An arginine stood out on one helix of the target, a histone acetyltransferase, offering a positive charge at its tip and a long stalk for other side chains to rest against. The site around it was almost entirely helical, with nonpolar residues set among glutamines, lysines and a tyrosine.

Target sequence: MQNDVNQDAGEQRRQSIQRAIQSLMHACQCKDANCRLHSCQKMKRVVAHTKSCRRKTNGGCPICKQLIALCCYHAKHCNENKCLVPFCQQLKQKLRQRRLQQRLRQAQMLRRRMALMAGNQYEARSNLAKGG

The starting binder, an 83-residue miniprotein: SRAHRRKIVYFIRGAVNEAAEGMSPGRARLAYRVFNGIIEAIENDPSLSTIEIIKMIMRGEEIVGNEELEEIMREVILFFLFN

Backbone model:
């Protein structure tokens, strides 16, 4: 069994993302503008920035892009109907739609590949029969 | 800051190793070439800011063009920015 740096790194990454998500969830609920938690103050600034920035445009602001990515990571595993994390409901619906479309496209592409392979196998056999 | 940089390098290496298992040999070689260069820059230039490092990682993802690497590397960026 390999217990190398890669396995430890993956676990540490997931733990740190969960802590960041918890900080985000706390900051979304916290009404104390002078909250003593440094993570809360930082998250409140990022969330406030996203609300006034071009939050619907992913290419223009690296900070907004990273917050949306954190929200998306959270949304993959969130089952809360009344989740206060920004964009959580919208992201859940978009993730579900993308997964369904990927499955449909994979099935369609497989059917196309099967048809092309059948045609290519027939064409290849015809070329071999020319052997002269 | 030094410990933080060592941890980002550790996570970058882990991300590339993990994603490379699912890549073609040519794409895996490209991924290692690109991200080893990024790691070297991080280790040898203490003046790089957090945002500059994030931009370098994002550029590397675009060069390699692998969805699994992009997902895993997103975790690295989120760690670096929010921890």
């Amino acid at each position: 069994m390999q217990n190398d740096v890669n396995q430890d790194a993956g676990e540490q990454r997931r733990q740190s993302i969960q802590r960041a998500i918890q900080s985000l969830m706390h900051a979304c609920q916290c009404k104390d503008a002078n909250c003593r938690l440094h993570s809360c103050q930082k998250m409140k600034r990022v969330v406030a920035h996203t609300k006034s920035c071009r939050r619907k445009t992913n290419g223009g602001c690296p900070i907004c892009k990273q917050l949306i990515a954190l929200c998306c990571y959270h949304a993959k595993h969130c089952n809360e109907n009344k989740c206060l994390v920004p964009f959580c409901q919208q992201l859940k619906q978009k993730l579900r739609q993308r997964r369904l479309q990927q499955r449909l496209r994979q099935a369609q592409m497989l059917r196309r590949r099967m048809a092309l392979m059948a045609g290519n196998q027939y064409e290849a056999r015809s070329n071999l029969a020319k052997g002269g | 800051s030094r410990a933080h940089r060592r941890k980002i390098v550790y996570f970058i290496r882990g991300a590339v190793n993990e994603a490379a298992e699912g890549m073609s040999p040519g794409r895996a070689r490209l991924a290692y070439r690109v991200f080893n260069g990024i790691i070297e820059a991080i280790e040898n230039d203490p003046s790089l800011s957090t945002i500059e490092i994030i931009k370098m990682i994002m550029r590397g993802e675009e060069i390699v063009g692998n969805e699994e690497l992009e997902e895993i590397m997103r975790e690295v960026i989120l760690f670096f920015l929010f921890n």

All structures here were computed, and each outcome came from comparing predicted interfaces, with nothing measured.

That arginine was target R13. In the starting model it formed salt bridges with binder E18 on helix 1 and E75 on helix 4. Binder Y10 and F11 lay against the stretch around target A9, while binder L78 and F82 covered a patch that included target I17, M43, L67 and L70. Each substitution below was made on the best design so far, which at first was the starting sequence.

## Design 1: R13S

The predicted effect of R13S on target engagement was negligible. The binder's own R13, on helix 1, had no consistent contact with the target, and neither did serine. The long, charged side chain appeared dispensable, but removing it brought no gain, and the substitution was not kept.

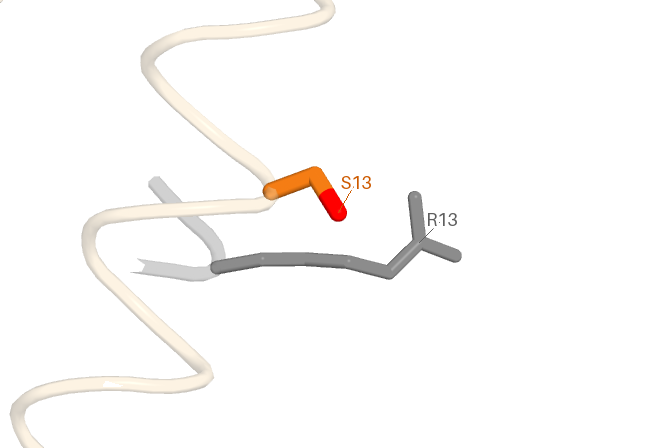
Binder R13S, with no target residue near enough to draw; close-ups show the old side chain in gray, the new one in orange and any target residues in blue. In every panel, a dashed line is a polar contact in that particular model; only those that persist from model to model count as bonds in the text.

## Design 2: E75V

When E75V was introduced into the best design so far, predicted binding declined. On helix 4, the glutamate had formed a salt bridge with target R13 and a hydrogen bond with target Y73, resting against both. With valine, the binder could not be placed reliably. Losing a polar group between those partners was a likely cause, and E75 stayed.

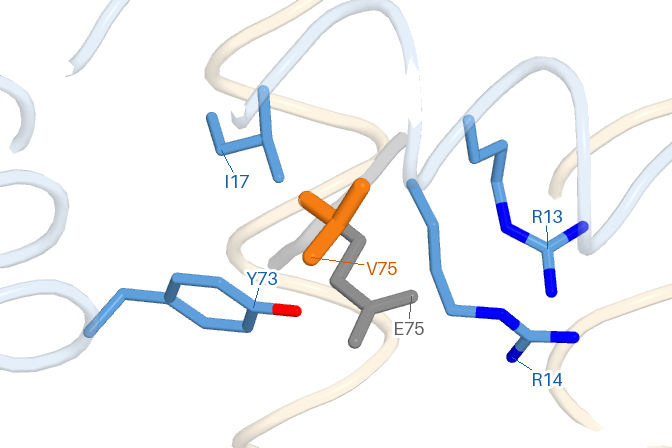
Binder E75V beside target R13, R14, I17 and Y73.

## Design 3: K7H

For K7H, modelled binding was lower. The lysine, on helix 1, had only grazed target Q12, yet the histidine variant had no dependable bound arrangement. Histidine is shorter and mostly uncharged, so reach or charge may have mattered, though so faint a contact explained little. The substitution was dropped.

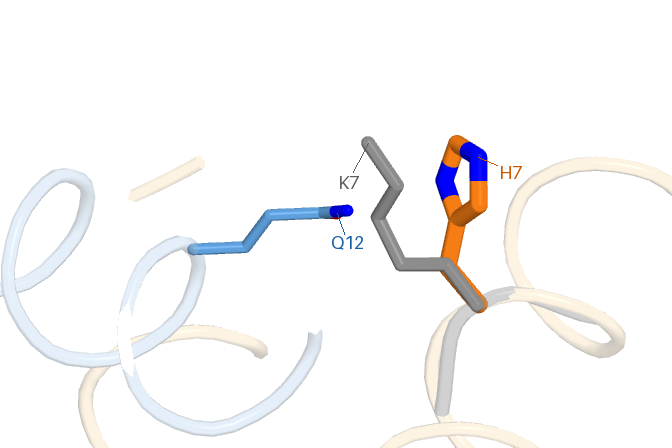
Binder K7H, overlaid on the earlier design's pose, near target Q12.

## Design 4: Y10A

Between the best design so far and the Y10A variant, the better predicted binder was the former. The helix 1 tyrosine had hydrogen-bonded to the backbone of target V5 and A9 and leaned on A9. Alanine has neither the ring nor the hydroxyl for that job, which probably explained why the modelled complex became uncertain. Y10 was retained.

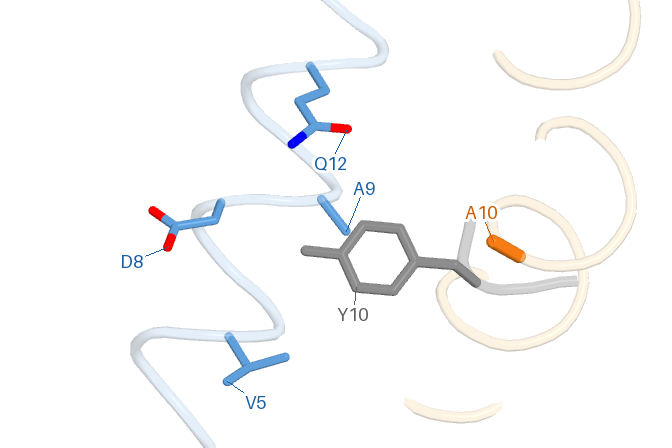
Binder Y10A with target V5, D8, A9 and Q12.

## Design 5: F11T

The expectation from modelling was that F11T weakened binding. The phenylalanine on helix 1 had spread across target A9, Q12 and R13, whereas the threonine variant gave no trustworthy placement. A small, polar side chain presumably could not cover the same stretch of target helix, and the substitution was set aside.

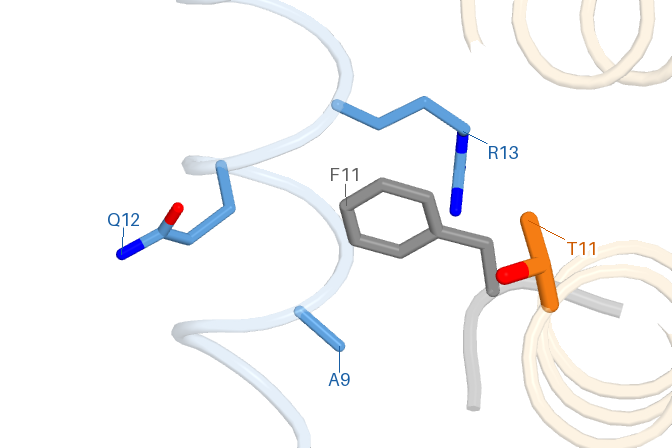
Binder F11T with target A9, Q12 and R13.

## Design 6: K7L

K7L reduced computed target engagement relative to the best design so far. Like histidine, leucine left the binder's position in doubt, where lysine had lightly brushed target Q12. Together the two results suggested a preference for a long, positively charged side chain at this helix 1 position, although the contacts did not establish why. K7 remained.

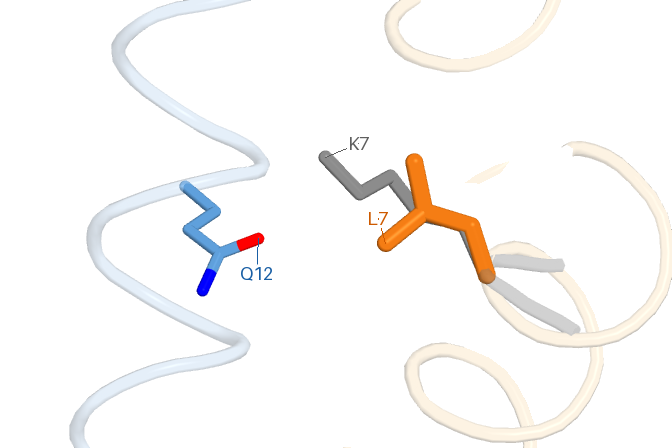
Binder K7L, superimposed on the earlier design's pose, near target Q12.

## Design 7: I72L

When I72L was introduced, predicted binding held steady. Both isomers sat on helix 4 at the very edge of contact with target R13. Elsewhere, binder N83 lost its hydrogen bond to the backbone of target S16 at no evident cost, hinting that this bond contributed little. The substitution was not carried forward.

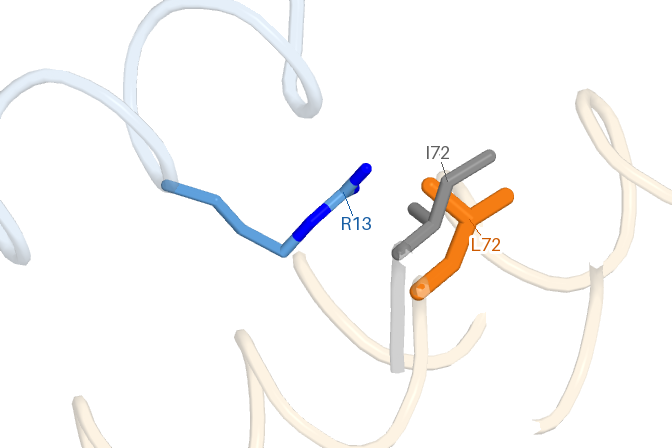
Binder I72L near target R13.

## Design 8: F82N

For F82N, predicted binding was lower. Near the end of helix 4, the phenylalanine had nestled among target M43, Q66, L67 and L70. The asparagine variant yielded no convincing complex, probably because a small amide was a poor match for a largely nonpolar pocket that the ring had filled. F82 was kept.

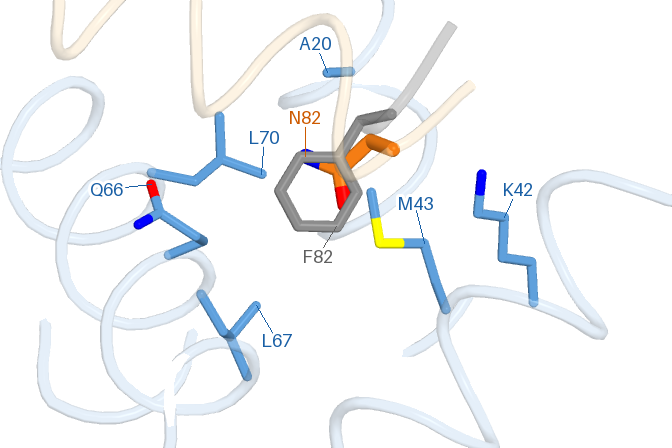
Binder F82N, overlaid on the earlier design's pose, with target A20, K42, M43, Q66, L67 and L70.

## Design 9: R13V

Of the best design so far and the R13V variant, the variant was predicted to bind less well. Binder R13 had no lasting target contact, so lost contacts could not explain why the complex became uncertain. Since serine had been tolerated, the missing charge alone was an unlikely cause. Valine's branched, nonpolar side chain may have unsettled helix 1. The arginine stayed.

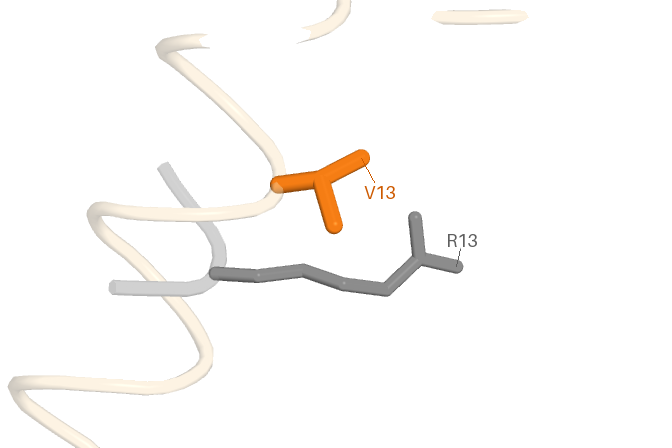
Binder R13V, with no target residue close enough to show.

## Design 10: E71L

The modelling suggested that E71L left binding essentially unchanged. Neither glutamate nor leucine at this helix 4 position engaged the target consistently. Added nonpolar surface generally helps an interface only when it is buried against a partner, and this leucine apparently found none. It was not adopted.

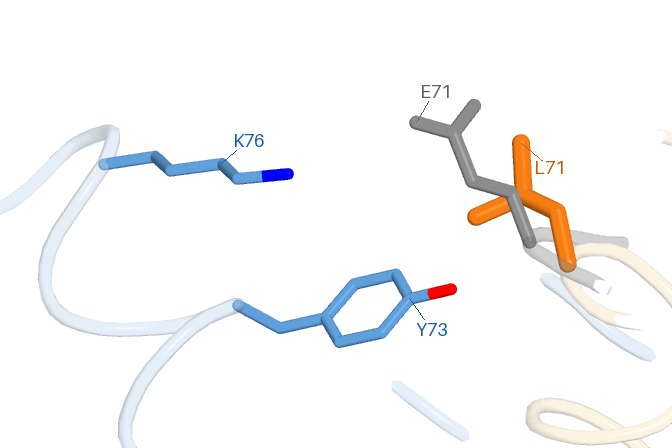
Binder E71L with target Y73 and K76.

## Design 11: I77R

I77R greatly improved predicted target engagement. The isoleucine on helix 4 had simply rested against target Q66. Arginine preserved that packing and added a hydrogen bond to the same glutamine, despite bringing its positive charge near target K65.

Other contacts shifted too. Binder I54 and K55 on helix 3 now met target Q66 and P62, respectively, and binder F82 reached target A20, while binder E75 stopped packing against target Y73. The new hydrogen bond and closer fit of helix 3 plausibly outweighed any repulsion. This variant became the best design so far.

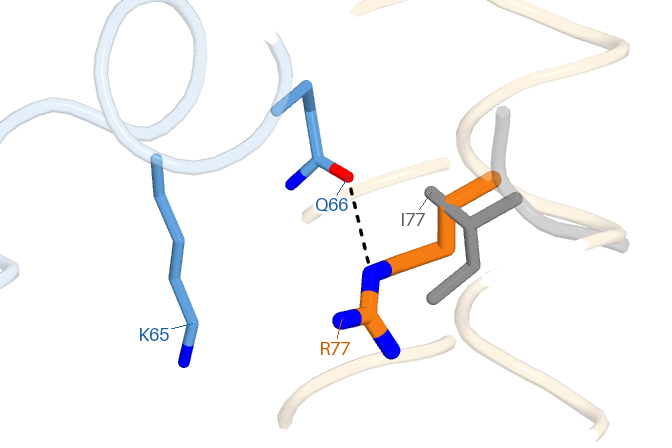
Binder I77R with target K65 and Q66.

## Design 12: F11L

When F11L was added to the I77R design, modelled binding declined. In that background the ring had covered target Q12 and R13, whereas leucine lay only against target A9. Binder I72 gained packing with target R13, and binder R77 no longer sat close to target K65, but these changes did not compensate. With threonine also disfavored, position 11 seemed to need a broad aromatic face more than nonpolar character alone. F11 stayed.

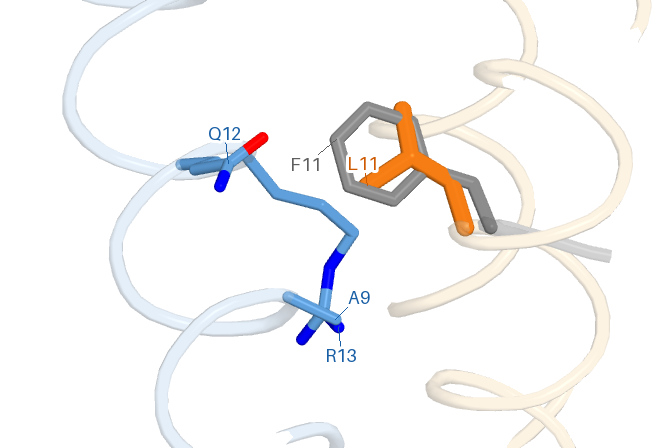
Binder F11L with target A9, Q12 and R13.

## Design 13: F79L

For F79L, computed binding was lower. Leucine on helix 4 kept the phenylalanine's contact with target S16 and also reached target R13. However, binder F82 lost touch with target A20, and binder N83 lost its hydrogen bond to the backbone of target S16. That bond had looked expendable with I72L, so the contacts gave no clear explanation. The substitution was dropped.

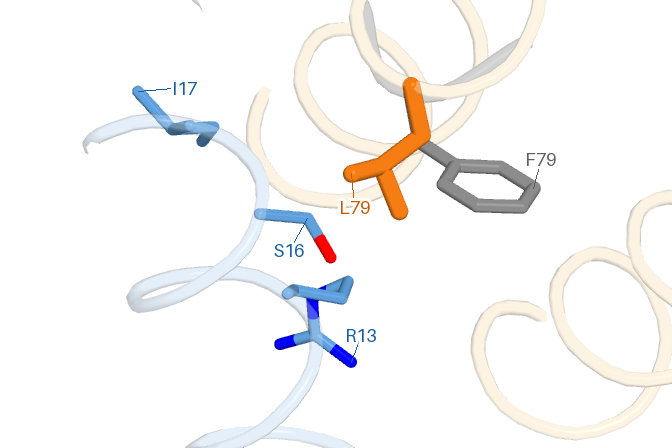
Binder F79L with target R13, S16 and I17.

## Design 14: E75D

Between the best design so far and the E75D variant, neither was clearly the better predicted binder. The shorter aspartate gave up the salt bridge and packing with target R13. It instead lay against target I17 and hydrogen-bonded to target Y73, which also gained a hydrogen bond from binder R74. Read alongside E75V, this suggested that an acidic side chain could serve here through either partner, an option valine lacked. E75 was retained.

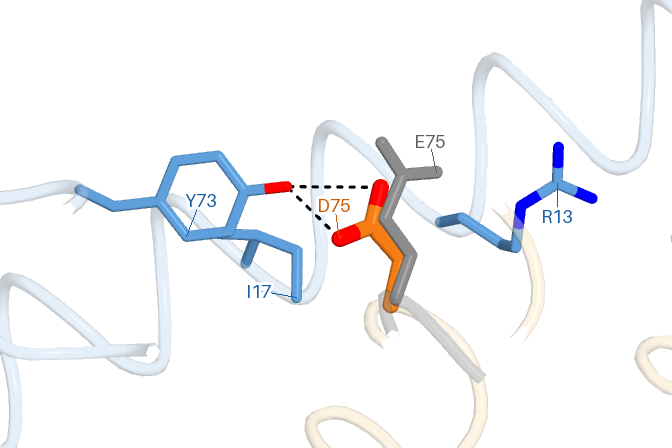
Binder E75D with target R13, I17 and Y73.

## Design 15: L78I

The prediction was that L78I strengthened binding. On helix 4, isoleucine kept leucine's contacts with target I17, A69, L70 and Y73 but no longer touched target Q66, and binder F82 lost contact with target A20. Its different branching may have fitted the nonpolar patch more snugly, though no new contact accounted for the gain. L78I joined I77R in the best design so far.

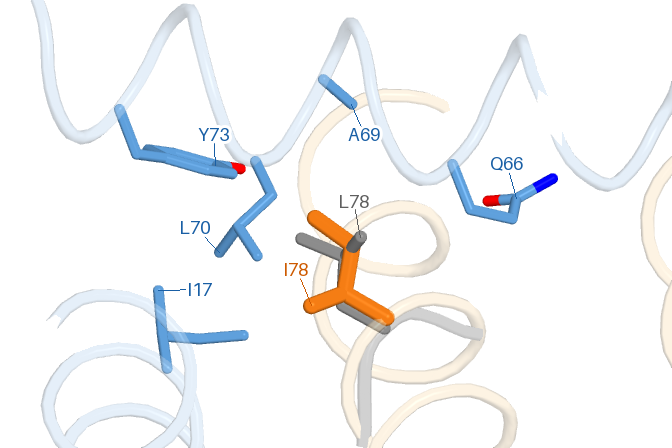
Binder L78I with target I17, Q66, A69, L70 and Y73.

## Design 16: F80I

F80I improved computed target engagement relative to the best design so far. Neither side chain at this helix 4 position made a persistent contact with the target, so the interface offered no direct explanation. An effect on the binder's own packing was possible. The substitution was kept.

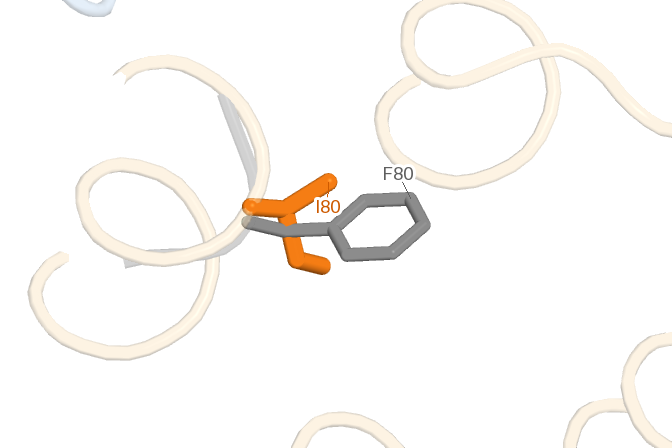
Binder F80I, with no target residue within drawing range.

## The best design and what the predictions favored

The best design overall combined I77R, L78I and F80I, and was predicted to bind far better than the start, with a confidently modelled interface.

Final sequence: SRAHRRKIVYFIRGAVNEAAEGMSPGRARLAYRVFNGIIEAIENDPSLSTIEIIKMIMRGEEIVGNEELEEIMREVRIFILFN

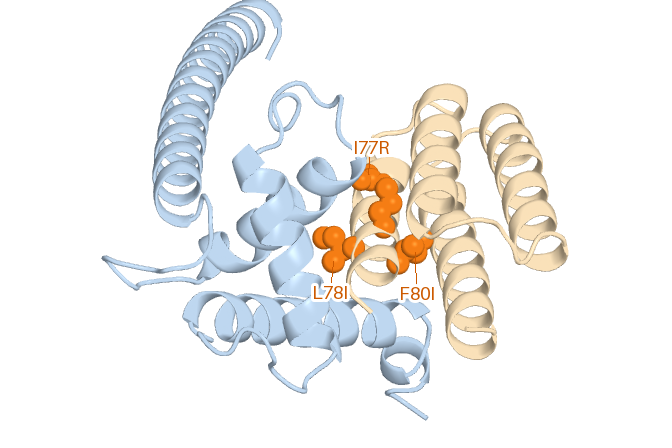
The whole final complex, with the target in pale blue, the binder in pale orange and the side chains that differ from the start as orange spheres.

On binder helix 4, the predictions favored nonpolar packing flanked by polar partners. F82 filled the pocket around target M43, V46, L67 and L70, and isoleucine at 78 covered target I17, A69, L70 and Y73. Arginine at 77, hydrogen-bonded to target Q66, gave the largest predicted gain. Position 75, near target R13 and Y73, accepted either glutamate or aspartate. Phenylalanine was preferred at 79 and isoleucine at 80, for less evident reasons.

On binder helix 1, the predictions favored tyrosine at 10 against the target backbone, phenylalanine at 11 across target Q12 and R13, and lysine at 7, which hydrogen-bonded to target Q12 in the final model. Binder E18 paired with target R13, and helix 3 residues I51, I54, K55 and M58 lay along target P62, I63, K65 and Q66, but none of these binder positions was varied.

The binder substitutions R13S, E71L and I72L made little predicted difference. The predictions argued against shrinking the aromatic side chains at binder positions 10, 11, 79 and 82, replacing K7 with histidine or leucine, and placing valine at 13 or 75.